# Nanobody edits against Blastocystis TFIID subunit 10

The target is transcription initiation factor TFIID subunit 10 from Blastocystis hominis.

Target sequence: MQSSINPDEVRELLSNLKKITPTIPDEITKYLLQSVGCDITDESSIRLVSIAAQRYITELISKSVDYQKQRQLSESAKEKSGKSSEALLLQDLQNALHDM

Starting nanobody, numbered sequentially like the target: EVQLVESGGGLVQPGGSLRLSCAASGRTSSIEVVGWFRQAPGKGRELVASITISSGNTYYPDSVEGRFTISRDNAKRMVYLQMNSLRAEDTAVYYCAALARVGEYDTELYWGQGTQVTVSS

A model of the two together, with the target as the first chain:
Amino acid sequence: MQSSINPDEVRELLSNLKKITPTIPDEITKYLLQSVGCDITDESSIRLVSIAAQRYITELISKSVDYQKQRQLSESAKEKSGKSSEALLLQDLQNALHDM
Amino acid sequence: EVQLVESGGGLVQPGGSLRLSCAASGRTSSIEVVGWFRQAPGKGRELVASITISSGNTYYPDSVEGRFTISRDNAKRMVYLQMNSLRAEDTAVYYCAALARVGEYDTELYWGQGTQVTVSS
Repeated sequence: MQSSINPDEVRELLSNLKKITPTIPDEITKYLLQSVGCDITDESSIRLVSIAAQRYITELISKSVDYQKQRQLSESAKEKSGKSSEALLLQDLQNALHDM
Repeated sequence: EVQLVESGGGLVQPGGSLRLSCAASGRTSSIEVVGWFRQAPGKGRELVASITISSGNTYYPDSVEGRFTISRDNAKRMVYLQMNSLRAEDTAVYYCAALARVGEYDTELYWGQGTQVTVSS
């Protein structure tokens, strides 16, 4: 399946990206890119990476919390497997990463 | 502070289907996860489906192998369990359970009274 890419829509998107203030400052994103050998200086490209990173982290955390809540339900119902934990555990994060 | 009432149980032939309903009342906005458990005679309670209310994400153990589907209707404060391709080993009392926030760092598990499902020729 191949979608058509309209150059005018891409141009408009790139212009609009300059107006967005992401949670991850562009300076940090640029530093991280440089640390892995990527010397991008284009403002719109740096902004895209910042926004993609923010979305990835948000999704990961949300899925991890869902796994924690499902584990908490199962543990509370059993009561004989030890204490029910409200903490976010490494296994919740690992399960979330596996689903991404 | 949360009350749960199951309905929809009954007698069904192998290969048949049933839909269970769980009606929640009381402080339903505090419910974070709802699950369906079943208990066969002489056995412990077994989780068969769960759903996280805010996200809609679901979980099923292997024993139900895509035969069961949990869903929700938040506006009606209902959670459903669609059970298809029923087998004799699915015979059990089915319980709705809700994990609800009762304090900033505290949760409590609430149970319904259960509904009998019998799969028999």

All structures and binding changes here come from computation, not measurement.

## S55T/L109V

What happens with threonine in CDR2 and valine in CDR3?

Result: Predicted binding is about unchanged, so the starting design stays. Ser55's hydrogen bond to target Asp66 fades to a faint contact with threonine. Val109 lies against target Leu73 and Ser76, whereas leucine reached Ser76 and Ala77.

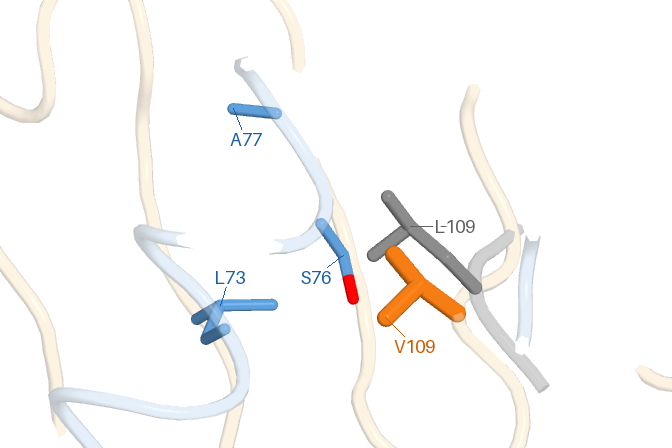
L109V near target Leu73, Ser76 and Ala77, with the old side chain gray, the new one orange and target residues blue. Throughout, dashed lines are the polar contacts of just the one model drawn; the description keeps to bonds found in a majority of the models.

## N57Y/L99I

How does a CDR2 tyrosine fare alongside a CDR3 isoleucine?

Result: The pair is predicted to be tolerated, without gain, and is not kept. Tyr57 trades asparagine's hydrogen bond to target Asp66 for packing against Asp66 and Tyr67. Ile99 meets target Gln72 and Leu73, just as leucine did.

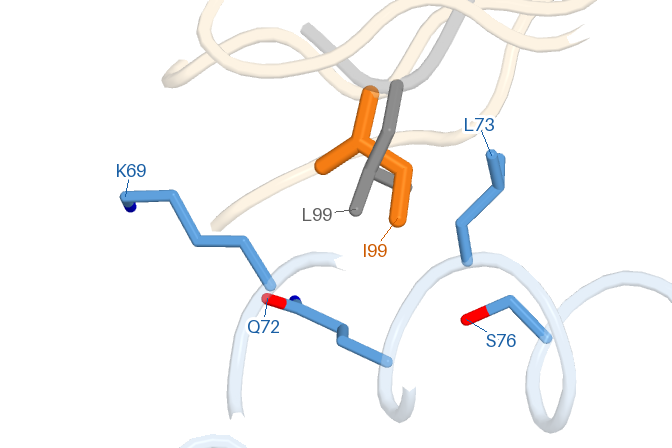
L99I beside target Lys69, Gln72, Leu73 and Ser76.

## E32Q/N57S/R101Y

What follows from an edit in each CDR?

Result: Computed binding holds roughly level, and the starting design remains. Gln32 loosens the contact with target Lys69, while Ser57 keeps the hydrogen bond to target Asp66 and adds one involving backbone with Gln70. Tyr101 exchanges arginine's salt bridge to target Glu86 for a hydrogen bond to Lys69. Gains and losses may cancel.

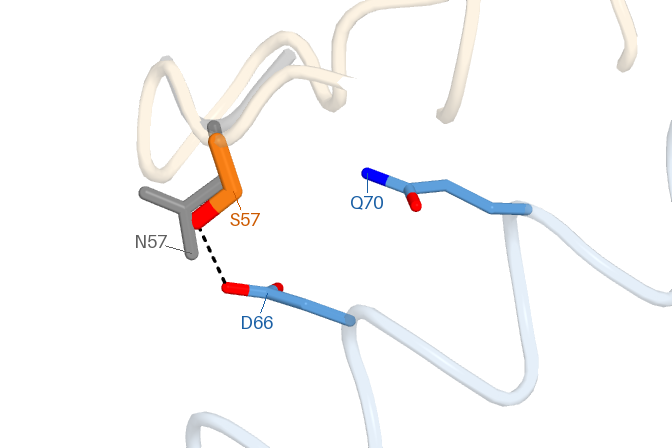
N57S with target Asp66 and Gln70.

## Y59W

Does a larger ring at CDR2 position 59 matter?

Result: Expected affinity hardly moves, and the edit is set aside. Tryptophan rests against target Gln70 as tyrosine did. A salt bridge appears between binder Glu32 and target Lys69, without evident benefit.

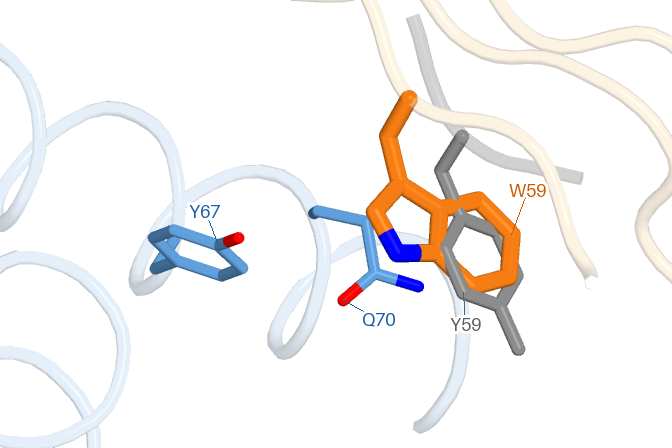
Y59W beside target Tyr67 and Gln70.

## L99R

What if CDR3's Leu99 becomes arginine?

Result: Computed binding goes up, making this the best design so far. Leucine touched target Gln72 and Leu73. Arginine keeps the Gln72 contact, hydrogen-bonds to Ser76 and forms a salt bridge with Glu79. Its reach and positive charge probably suit this polar patch where the target's helix ends.

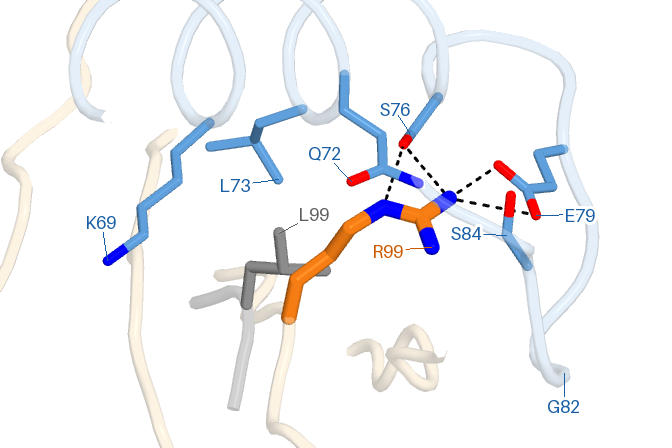
L99R among target Gln72, Leu73, Ser76 and Glu79.

## Y105Q

Can glutamine stand in for CDR3's Tyr105?

Result: Predicted binding is weaker, so tyrosine stays. In the best design so far, Tyr105 shares a backbone-to-backbone hydrogen bond with target Glu86, which glutamine only grazes. Binder Val102 also loses target Lys83. Since either residue offers the same backbone, the ring may help position the loop.

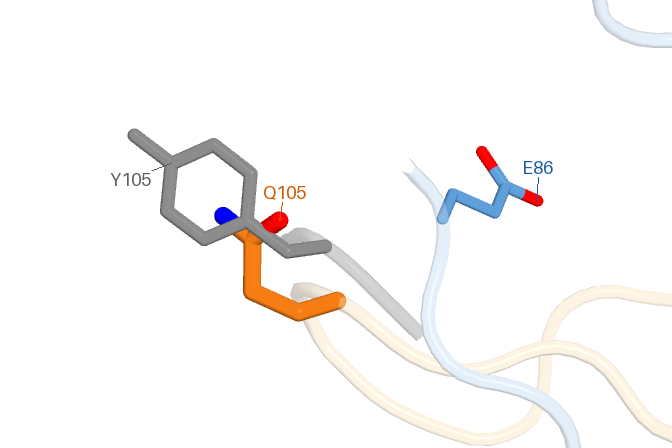
Y105Q next to target Glu86.

## T52I/Y59W

How does CDR2 respond to isoleucine and tryptophan together?

Result: This candidate is a better predicted binder, and both edits join L99R. Thr52 hydrogen-bonded to target Gln70, whereas isoleucine lies against Asp66 and Lys69, plausibly covering their carbon stems. Trp59 firms up a contact with Gln70 that had become marginal. Y59W alone was neutral, which points toward Ile52, but that comparison predates Arg99.

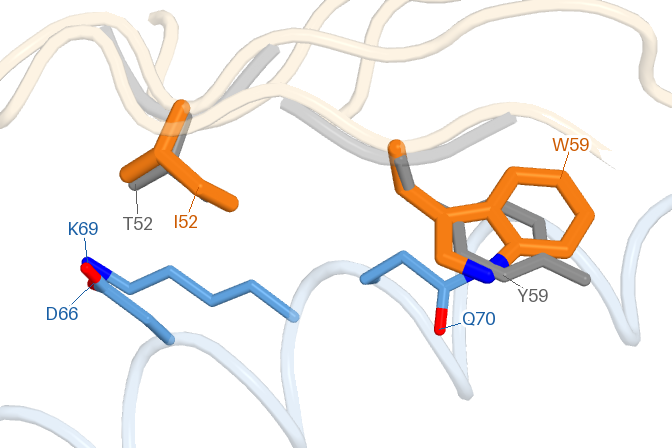
T52I and Y59W facing target Asp66, Lys69 and Gln70.

## E32K/Y105F/L109R

What comes of adding positive charge to CDR1 and CDR3 while removing Tyr105's hydroxyl?

Result: Computed binding drops sharply, and the edits are discarded. The nanobody cannot be placed reliably, leaving its new contacts unknown. Previously Glu32 touched target Lys69, Tyr105 bonded to the Glu86 backbone, and Leu109 lay against Ser76 and Glu79. Repulsion between binder Lys32 and target Lys69 is one possible cause.

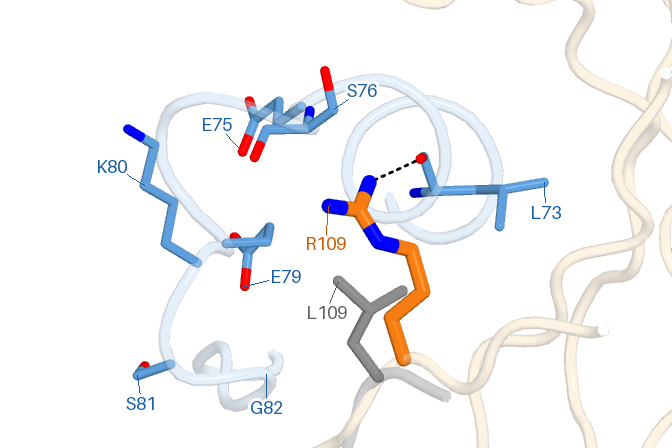
L109R near target Ser76, Glu79, Ser81 and Gly82.

## V33A/Y105M/T107E

What about a smaller CDR1 side chain, with methionine and glutamate in CDR3?

Result: The combination is predicted to be very damaging and is dropped. Val33 contacted target Lys69 and Leu73, while alanine merely brushes Leu73. Met105 and Glu107 retain the backbone bonds to target Glu86 and Ser84, but Glu107 brings negative charge near Glu86. Lost packing and repulsion could both contribute.

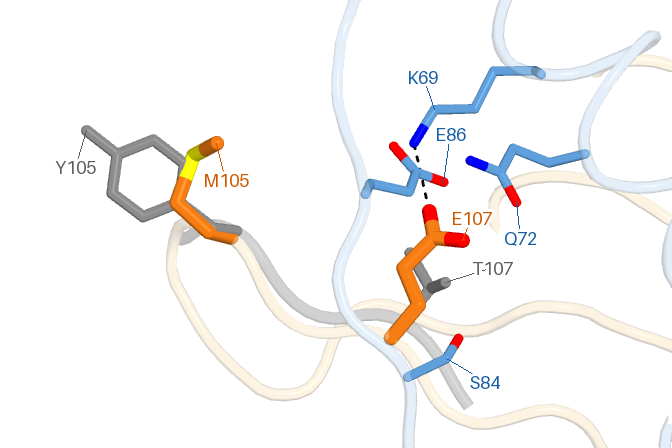
T107E and Y105M near target Lys69, Gln72, Ser84 and Glu86.

## E32R/V33S/I52R

How do two arginines and a serine fare across CDR1 and CDR2?

Result: Predicted binding is far weaker, and none is kept. No dependable binding arrangement emerges. All three original residues touched target Lys69, so surrounding that lysine with positive charge while removing hydrophobic contact may be unfavorable.

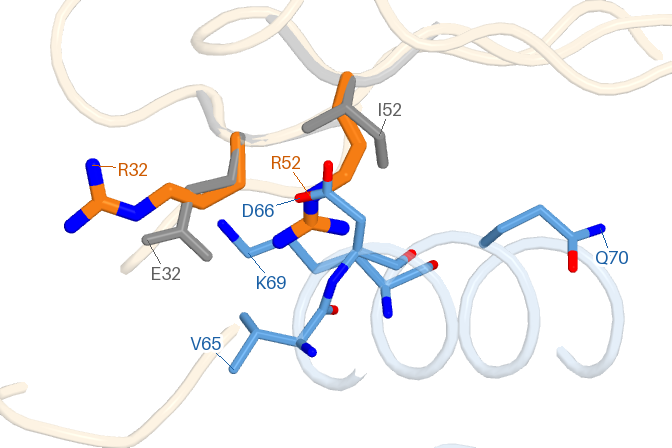
I52R and E32R laid onto the earlier design's pose, near target Val65, Asp66, Lys69 and Gln70.

## R99D

What does reversing the charge at CDR3 position 99 do?

Result: The edit is expected to reduce affinity, so arginine remains. Aspartate loses the salt bridge to target Glu79 and the hydrogen bonds to Ser76 and Ser84, only skimming the helix. Binder Tyr105 also loses its bond to target Glu86. A short, acidic side chain seems ill suited to this patch.

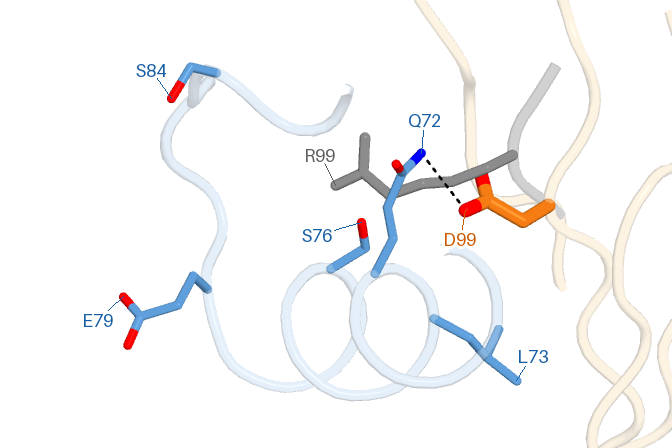
R99D with target Gln72, Ser76, Glu79 and Ser84.

## I52Y/R99S/D106L

What if CDR2 gains a ring while CDR3 loses two charges?

Result: Computed binding falls steeply, and the best design so far stands. The complex is too uncertain to read. The edits replace Ile52 at target Asp66 and Lys69, Arg99 at Glu79, and Asp106 at Lys83. Losing arginine's bonds is a plausible cause, though it is not isolated.

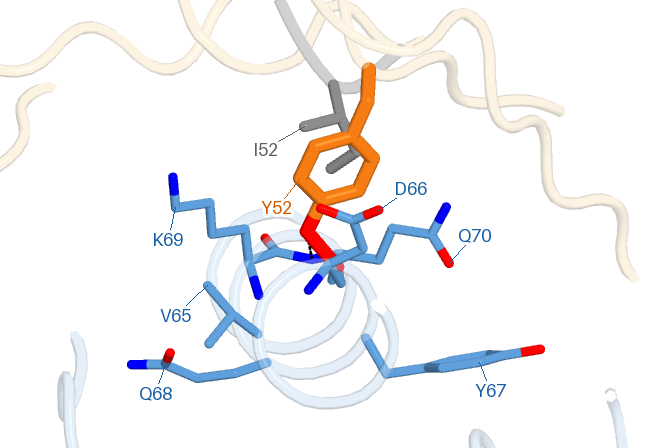
I52Y near target Asp66, Lys69 and Gln70.

## V34I/I52S

How do a larger CDR1 residue and a smaller CDR2 residue combine?

Result: This is a much poorer predicted binder and is not retained. Position 34 stays at the fringe of target Leu73. Ser52 hydrogen-bonds to target Asp66 but gives up isoleucine's packing against Asp66 and Lys69, and binder Arg99 loses its bond to target Ser84. Hydrophobic contact may be worth more at 52, although Ile34 could also disturb the nanobody's fold.

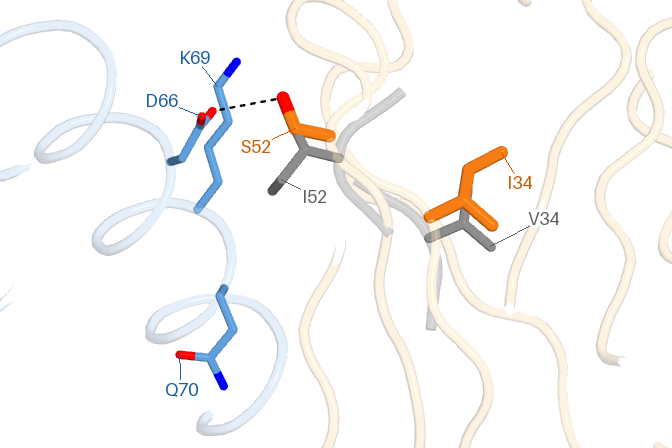
I52S and V34I with target Asp66, Lys69 and Gln70.

## A97E/Y110F

What happens when both ends of CDR3 change?

Result: The pair is expected to reduce affinity greatly and is left out. No trustworthy placement is found. Ala97 and Tyr110 had only faint contact with target Leu73 and Ser81, respectively, which explains little. Glutamate might be hard to accommodate near the leucine.

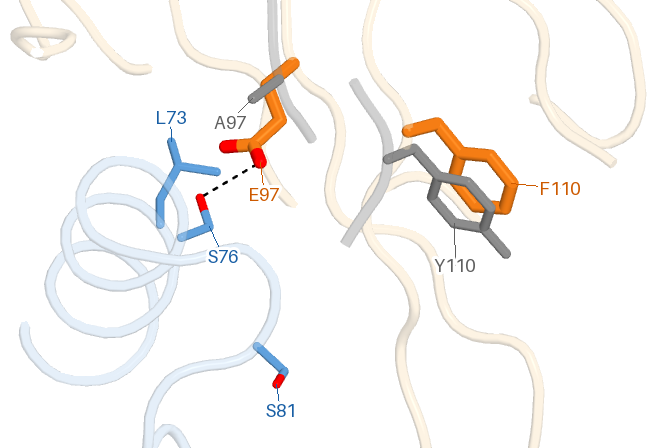
A97E and Y110F near target Leu73, Ser76 and Ser81.

## T107V

Can valine replace the similarly shaped Thr107 in CDR3?

Result: Computed binding goes down a long way, so threonine stays. Its backbone-to-backbone hydrogen bond with target Ser84 disappears, and valine makes only glancing contact with Glu86. The edit replaces a hydroxyl with a methyl, suggesting that the hydroxyl helps hold the loop against the target's strand.

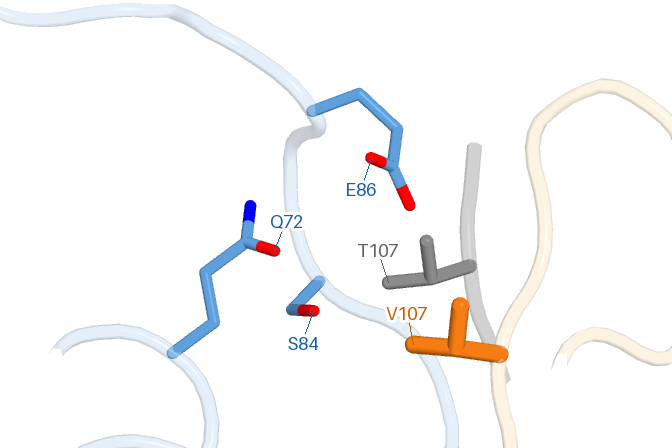
T107V beside target Gln72, Ser84 and Glu86.

## G35S/D106N/E108A

What follows from neutralizing two CDR3 acids and adding a CDR1 serine?

Result: Predicted binding is much weaker, and the candidate is dropped. Its position on the target is unresolved. Asp106 and Glu108 both lay against target Lys83, so removing both charges may cost attraction. Serine could also crowd target Leu73, which Gly35 just reached.

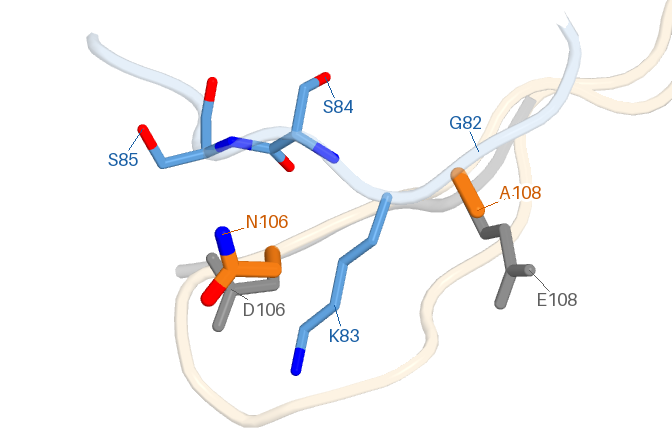
D106N and E108A laid onto the earlier design's pose, beside target Gly82, Lys83, Ser84 and Ser85.

## R101Y

How does tyrosine at CDR3 position 101 fare by itself?

Result: The edit is predicted to be damaging, so arginine is kept. The salt bridge to target Glu86 goes, and tyrosine finds no lasting partner. Binder Val102 and Tyr105 also lose their contacts with target Lys83 and Glu86. R101Y was tolerated earlier with other edits and before Arg99, so its cost seems to depend on context.

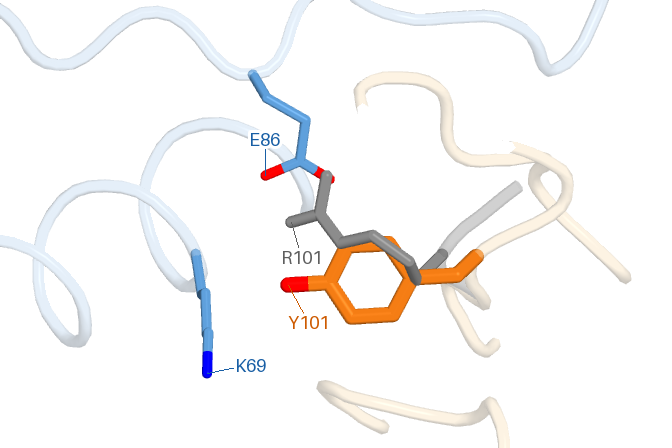
R101Y near target Lys69 and Glu86.

## N57R/A98S/D106T

What does a CDR2 arginine do together with serine and threonine in CDR3?

Result: Predicted binding is stronger, and all three edits are carried forward. Arg57 lies against target Asp66 in place of asparagine's hydrogen bond. Position 98 still has no stable target contact, and Thr106 touches target Lys83 more lightly than aspartate did. Binder Leu109 gains packing and a hydrogen bond with target Ser81, and Trp111 regains target Ala77. Charge attraction near Asp66 or a better seated CDR3 might help, but no edit can be singled out.

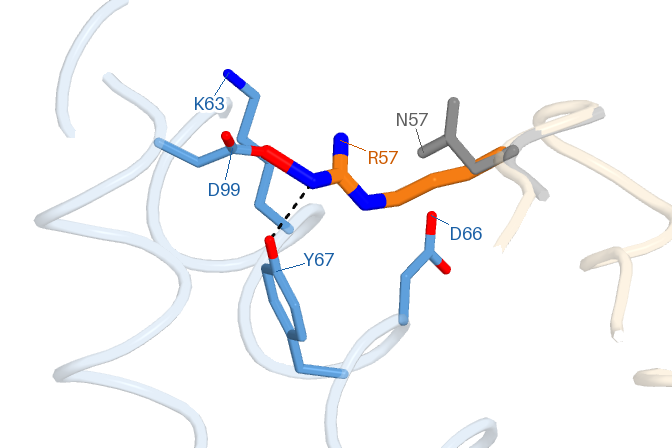
N57R with target Lys63, Asp66, Tyr67 and Asp99.

## The overall best design

The best design carries T52I/N57R/Y59W/A98S/L99R/D106T. It is a far better predicted binder than the start, with moderate confidence in the modelled interface.

Final sequence: EVQLVESGGGLVQPGGSLRLSCAASGRTSSIEVVGWFRQAPGKGRELVASIIISSGRTWYPDSVEGRFTISRDNAKRMVYLQMNSLRAEDTAVYYCASRARVGEYTTELYWGQGTQVTVSS

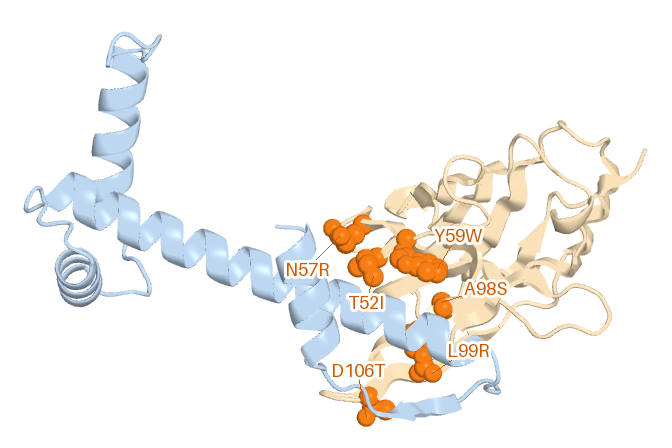
The final complex, with the target pale blue, the binder pale orange and side chains that differ from the start as orange spheres.

## What does this target want from a binder?

Along the target's helix, the predictions favor hydrophobic contact: binder Ile52 against Asp66 and Lys69, Val33 against Lys69 and Leu73, and framework Phe37, Leu47 and Trp111 around Leu73 to Ala77. Binder Ser55 and Arg57 meet target Asp66 and Trp59 meets Gln70, though these positions appear more permissive.

Beyond the helix, they favor long, positive side chains, with binder Arg99 reaching target Glu79 and Arg101 reaching Glu86. CDR3 also pairs its backbone with the target's through binder positions 105, 107 and 109. Tyr105 and especially Thr107 appear to support that pairing, while Glu108 lies against target Lys83.

The predictions argue against aspartate at binder position 99, glutamine at 105, valine at 107 and losing Arg101 from this arrangement. Less certainly, because the edits came in groups, they disfavor shrinking Val33 or Ile52, crowding target Lys69 with positive charge, putting glutamate at 97 or 107, and removing both acids beside target Lys83.